The starting design was a 126-residue nanobody modelled against an XRE family transcriptional regulator from Bacilli. Every structure and binding outcome described here came from computation rather than experiment.

Target sequence, possibly a single domain of the protein: MNKVNLEYIKSERKSRKLSLQEMADLLGFKNASNYYKYESGEYEFSANHIYTISKAFKKSLKNFFVS

Starting nanobody: QVQLVESGGGLVQAGGSLRLSCAVSGRTGFIWSMGWFRQAPGKEREFVATIDLVEDSTLYADSVKGRFTISRDTAKNMVFLQMNSLKIEDTALYYCAVLRGLPYSIRGIFSKIDYWGQGTQVTVSS

Predicted structure:
């Protein structure tokens, strides 16, 4: 099973100039701090989170995993 | 502070058309989705349409499919609702909304609302 590529998510967020709060808004989290726990790897993103991010970034799902 | 201002409501005969506009002002961070909702007298607020601001993906309530079209203008942070073939049952106060996320279905849509507008009245007469 491939791991979620957290560094890819972080780098794509930054390149798009999206704040942590805007990512929280995307995924339905209350605040930036809650989102950050996922981007930092403390919590694991769900499949629905990854699908939503892939749609928002217009990238295929395979980009979000490390093999 | 985010403000949503609807316009374009009014009185129209059945079979007619109206175009509603919604302008977003104040906080100008990225907005993922917007939508239209309506409330007829004595009824609960109901979903009409949404558009995501990434791919322009749309969802419509079954009662308005084929008659209403949601669209947007990214340059002006505006969203529109073109309402054609209006029926008396379309009479309602129409609300613009900013939504969190990118909705894929109508299920749970009210839990996604971040901000509401004040509403614009649409009255369809026979």

Residues are numbered sequentially along each chain, not by an antibody scheme. All three binding loops reached a largely helical site on the target. In CDR1, Trp32 lay against target Leu18, Asp25, Leu26 and Ala56 and hydrogen-bonded to the backbone of Glu22. Binder Phe30 covered target Leu18 and Glu22, its backbone hydrogen-bonding to the latter.

In CDR2, Asp52 formed a salt bridge with target Lys55, against which binder Glu55 also rested. Binder Val54 met target Ala56 and Lys58, making a backbone hydrogen bond to Lys58. In CDR3, Arg100 and the Gly101 backbone engaged target Asp25, with the like charge of binder Asp114 nearby. Binder Leu102 contacted target Leu26, Lys55 and Ala56, and binder Tyr104 contacted target Tyr51 and Lys55.

Each variant was made from, and compared with, the best design so far, termed the reference.

## Variant 1

The predicted effect of G29I+G101S+L102F on binding was a large reduction. Binder Gly101 had shared a backbone hydrogen bond with target Asp25, while Leu102 had fitted against target Leu26, Lys55 and Ala56. Enlarging both neighbours may have crowded this junction, although no reliable pose emerged to test that idea.

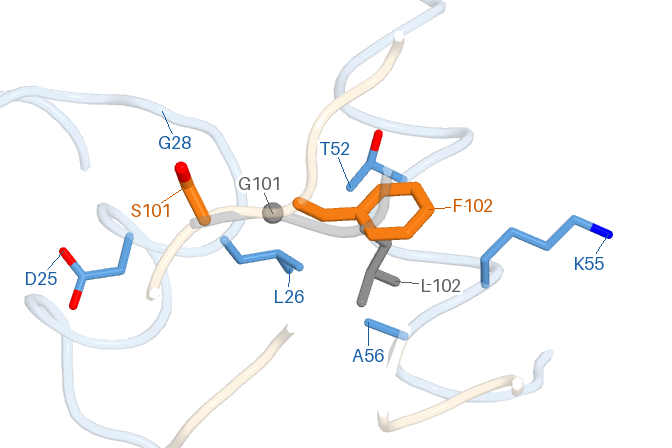
L102F and G101S are shown near target Asp25, Leu26, Lys55 and Ala56, with old side chains gray, new ones orange and target residues blue. Only one of the repeated predictions is pictured each time, with dashes for its possible hydrogen bonds; only those that persist from model to model count as bonds in the text.

## Variant 2

Modelling estimated that D52N+E55G+S57R diminished binding. The edits removed two acids beside target Lys55, including its salt-bridge partner, and added a positive charge nearby. Repulsion or lost packing could have contributed, but the binder's placement was uncertain.

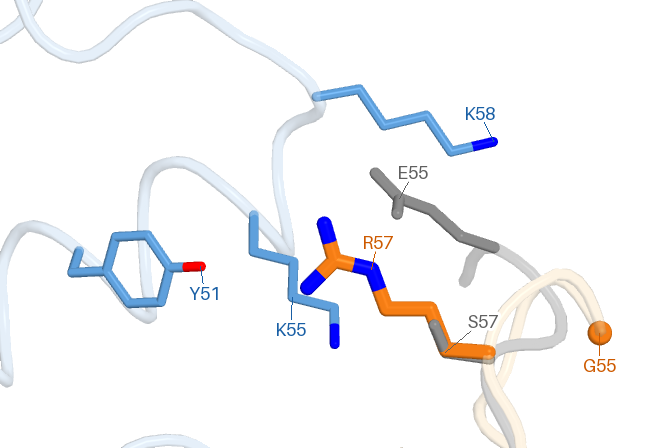
S57R and E55G are overlaid on the reference pose near target Tyr51, Lys55 and Lys58.

## Variant 3

The predicted affinity conferred by K112N trailed that of the reference. Lys112, in CDR3, had made no consistent contact with the target, and the variant could not be placed reliably. The contacts did not explain this loss.

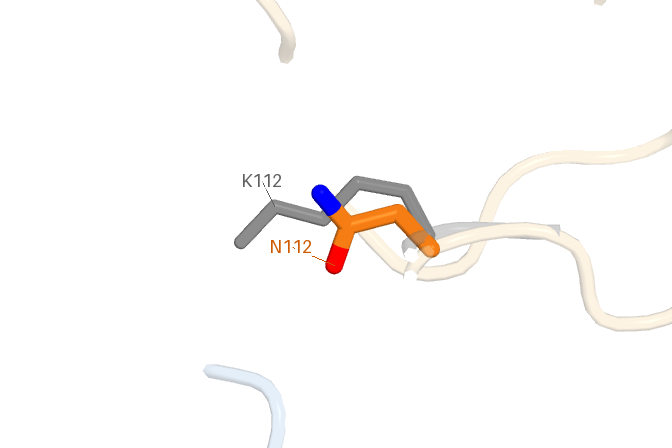
K112N is overlaid on the reference pose, with no target residue close enough to draw.

## Variant 4

G29Y+F30E+W32Y was expected to lower affinity sharply, and it yielded no dependable pose. Binder position 30 now carried an acid where a phenyl ring had rested on target Leu18 and the acidic Glu22. Tyrosine at position 32 may also have covered the target leucines less fully than tryptophan.

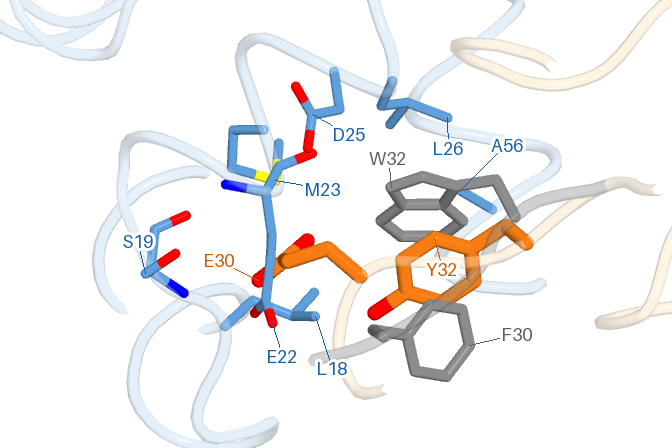
W32Y and F30E are overlaid on the reference pose near target Leu18, Glu22, Asp25 and Leu26.

## Variant 5

Judged against the reference, the computed effect of R27Y+R100K+G101N was a large loss of binding. Binder Arg27 had no stable contact at this stage, whereas Arg100 and Gly101 both engaged target Asp25. Disturbing that pair was a plausible cause, though the new geometry remained unresolved.

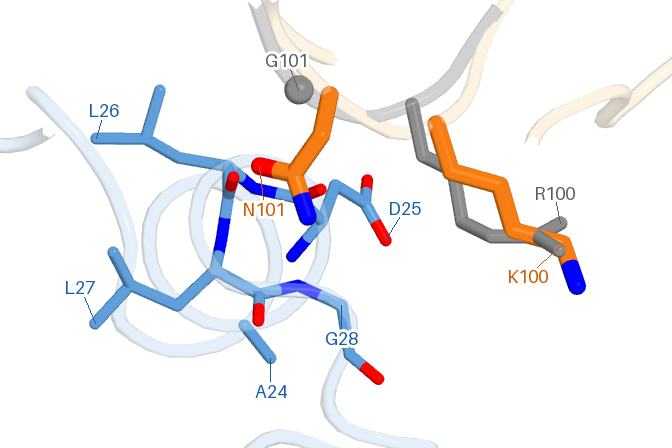
G101N and R100K are overlaid on the reference pose near target Asp25 and Leu26.

## Variant 6

The model estimated that G29H+W32M+V54Y greatly diminished binding, and it found no convincing pose. Methionine lacked both the broad ring of binder Trp32 and its hydrogen-bond donor. Tyrosine may additionally have been too bulky where binder Val54 had met target Ala56 and Lys58.

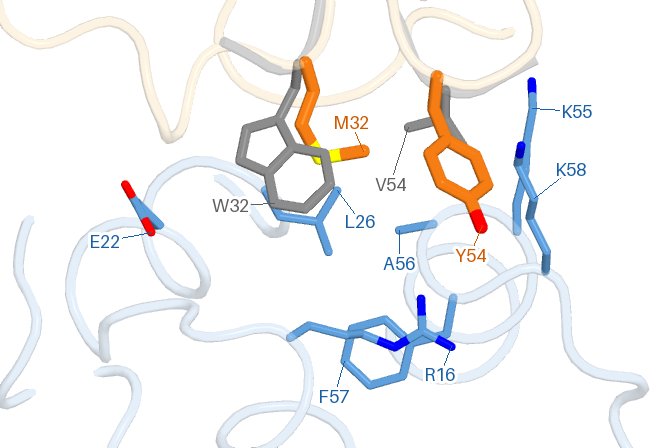
W32M and V54Y are overlaid on the reference pose near target Glu22, Leu26, Ala56 and Lys58.

## Variant 7

The predicted affinity conferred by G29S+D52N+Y104L exceeded that of the starting design, and this variant became the reference. Binder Ser29 only grazed target Arg16 and Leu18. Neither Asn52 nor Leu104 held a steady contact, so the binder gave up its salt bridge to target Lys55 and its tyrosine packing.

However, the pose shifted. Binder Arg27 now formed a salt bridge with target Glu22 and a hydrogen bond to the backbone of Lys17. Binder Val54 gained packing against target Lys55 but lost its bond to Lys58, and binder Phe30 lost its contact with Leu18 and its bond to Glu22. The new arginine interactions may have outweighed these losses, but no single edit could be credited.

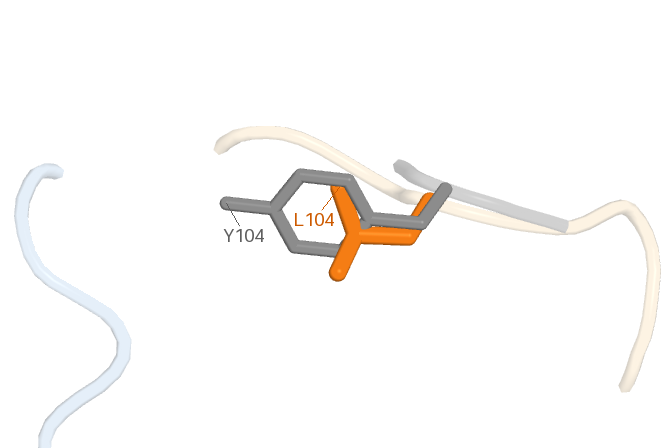
Y104L is shown with the old binder overlaid on the new pose and no target residue close enough to draw.

## Variant 8

R27L+S29D+L102V was expected to lower affinity substantially. Leucine could reproduce neither polar interaction of binder Arg27, Asp29 added negative charge in the vicinity of target Glu22, and Val102 offered less reach towards target Leu26. Without a trustworthy pose, each remained a possible cause.

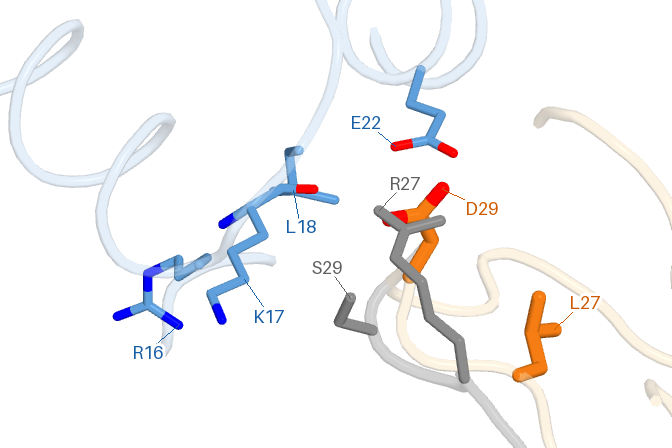
R27L and S29D are overlaid on the reference pose near target Arg16, Lys17, Leu18 and Glu22.

## Variant 9

The modelled effect of R27F alone was a large reduction in binding, with no well-defined pose. A phenyl ring could neither pair with target Glu22 nor donate a hydrogen bond to the Lys17 backbone. This single edit gave the clearest evidence that the shifted interface depended on binder Arg27.

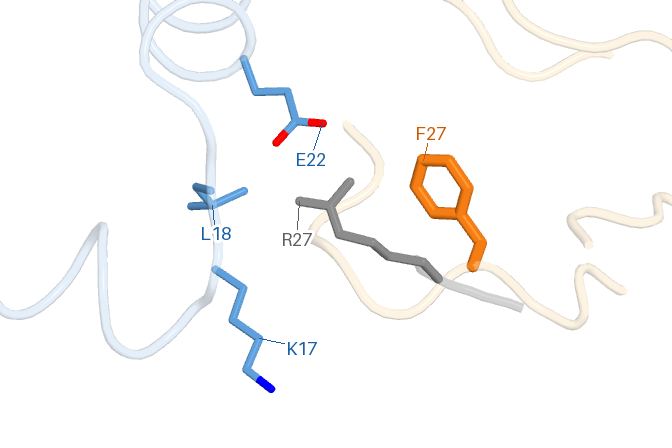
R27F is overlaid on the reference pose near target Lys17, Leu18 and Glu22.

## Variant 10

Modelling estimated that E55F boosted binding, and the edit was carried forward. In the shifted pose, binder Glu55 had only brushed target Tyr51 and Thr52, whereas Phe55 packed against both and against Lys55. The ring probably suited the nonpolar surface offered by the tyrosine ring, threonine methyl group and lysine hydrocarbon chain.

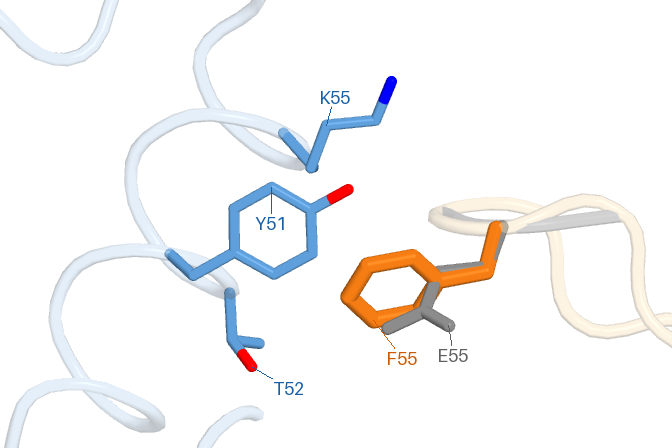
E55F is shown beside target Tyr51, Thr52 and Lys55.

## Variant 11

The computed affinity of W32L+F55Y+L102H fell far below that of the reference, and the pose became uncertain. Losing the broad packing and hydrogen bond of binder Trp32 seemed the likeliest cause, since Leu102 by now only skimmed target Asp25, Leu26 and Thr52. Any cost of the added polarity at binder positions 55 and 102 could not be separated.

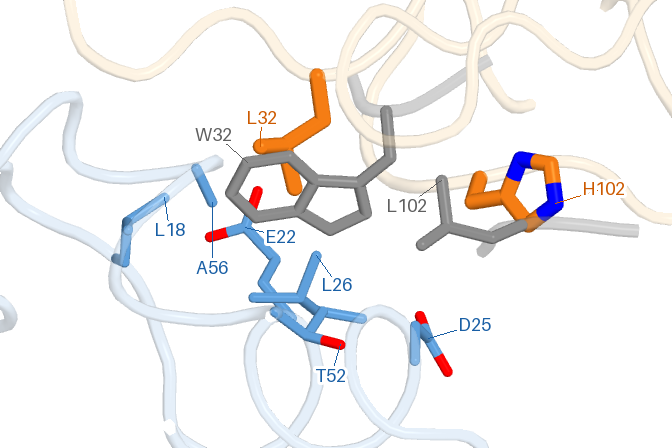
W32L and L102H are shown near target Leu18, Glu22, Asp25, Leu26 and Ala56.

## Variant 12

R27K+F30L+G101T was expected to weaken affinity greatly, and no credible placement was found. Lysine kept the charge of binder Arg27 but may have been unable to engage target Glu22 and the Lys17 backbone together. The binder also lost a ring against Glu22 and gained a branched side chain near target Asp25, either of which could have contributed.

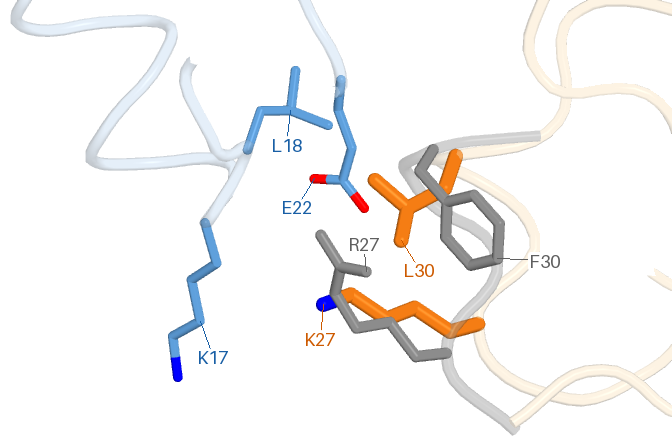
R27K and F30L are shown near target Lys17, Leu18 and Glu22.

## Variant 13

The predicted effect of S29R+F30H+G101N was a steep reduction in binding. Binder Arg29 may have been repelled by target Arg16, and histidine altered the ring that had rested on target Glu22. Replacing binder Gly101 may also have strained CDR3, but the pose was too uncertain to distinguish these explanations.

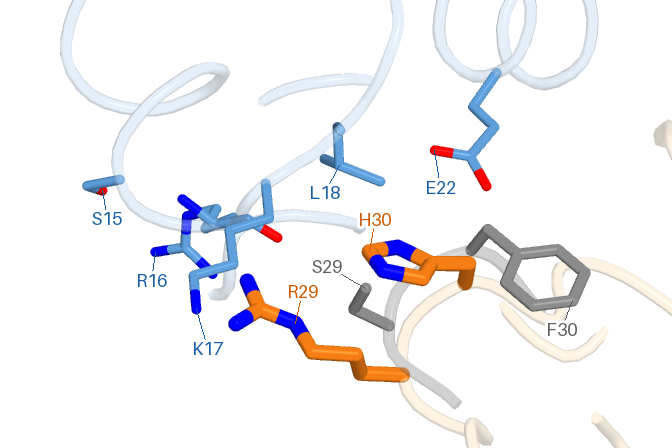
F30H and S29R are shown near target Arg16, Lys17, Leu18 and Glu22.

## Variant 14

The model estimated that S29G+F30G+L104Y strengthened binding, making this the new reference. Two edits restored starting residues, so neither Ser29 nor Leu104 was needed in this background. Binder Gly29 and Gly30 made only glancing contact with target Leu18 and Glu22, and Tyr104 did not recover its original packing. The contacts therefore did not explain the gain, although the glycines may have let CDR1 settle more easily.

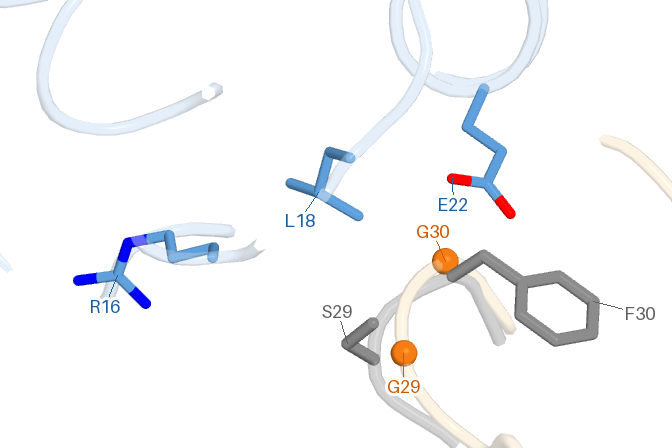
F30G and S29G are shown near target Arg16, Leu18 and Glu22.

## Variant 15

The modelled affinity conferred by R27N+F55D+G101Y trailed that of the reference by a wide margin, with no reliable pose. The edits removed the salt-bridge partner of target Glu22, replaced the ring against target Tyr51 with a short acid, and added bulk near target Asp25. Several parts of the interface probably suffered together.

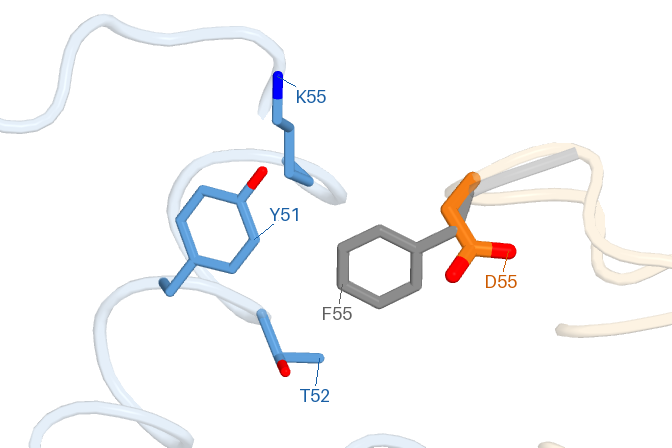
F55D is overlaid on the reference pose near target Tyr51, Thr52 and Lys55.

## Variant 16

G29N+G30F+I109V was expected to leave affinity about the same, and the reference was retained. Binder Asn29 hydrogen-bonded to the backbone of target Arg16, and Phe30 again rested on target Glu22. CDR3 position 109 had no steady contact before or after. The added contacts thus brought no net predicted benefit.

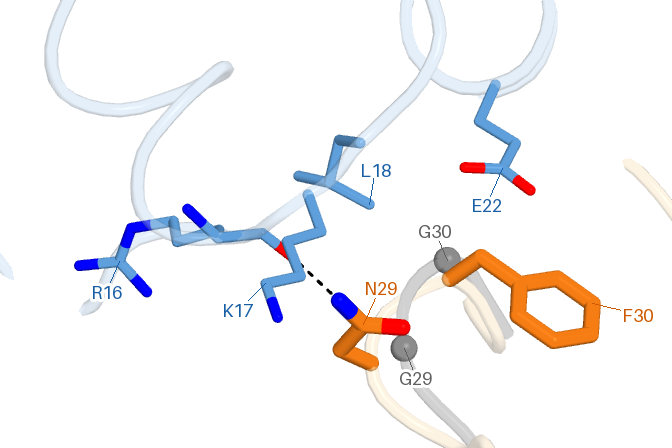
G29N and G30F are shown near target Arg16, Lys17, Leu18 and Glu22.

## The resulting design and the target's preferences

Variant 14 was the best design overall, differing from the start by F30G+D52N+E55F. Its predicted binding was far better than that of the starting design, although its interface was modelled with only moderate confidence.

Final nanobody: QVQLVESGGGLVQAGGSLRLSCAVSGRTGGIWSMGWFRQAPGKEREFVATINLVFDSTLYADSVKGRFTISRDTAKNMVFLQMNSLKIEDTALYYCAVLRGLPYSIRGIFSKIDYWGQGTQVTVSS

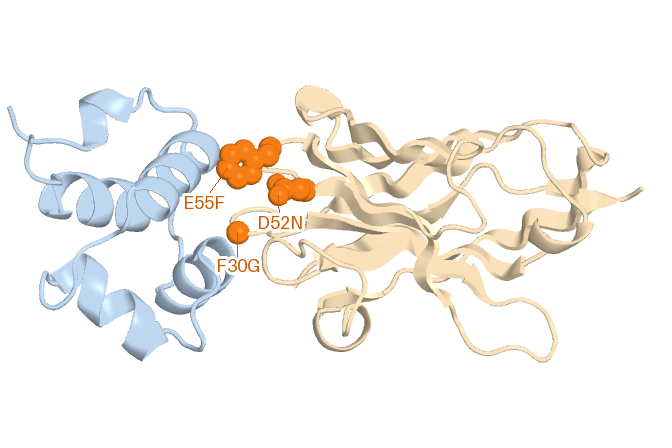
The final complex is shown with the target pale blue, the binder pale orange and the side chains that differ from the start as orange spheres.

The predictions favored a binder with three main anchors. Arginine at position 27 linked target Glu22 and the Lys17 backbone. Tryptophan at 32 covered target Leu18, Asp25, Leu26 and Ala56 while bonding to the Glu22 backbone. Phenylalanine at 55 suited target Tyr51, Thr52 and Lys55 better than glutamate did. Single edits supported positions 27 and 55, whereas the case for Trp32 rested on its contacts and on combined edits.

Around these anchors, binder Val54 supplied compact nonpolar packing against target Lys55 and Ala56, Leu102 met target Leu26, and Arg100 lay against target Asp25. Binder positions 29 and 30 needed no side chain, and the original salt bridge from position 52 was dispensable.

The predictions argued against replacing Arg27 or Trp32. Every variant that enlarged Gly101 or replaced Leu102 also fared far worse, although always alongside other edits. Overall, they favored preserving the arginine and the two aromatic anchors over adding contacts at the edge of the site.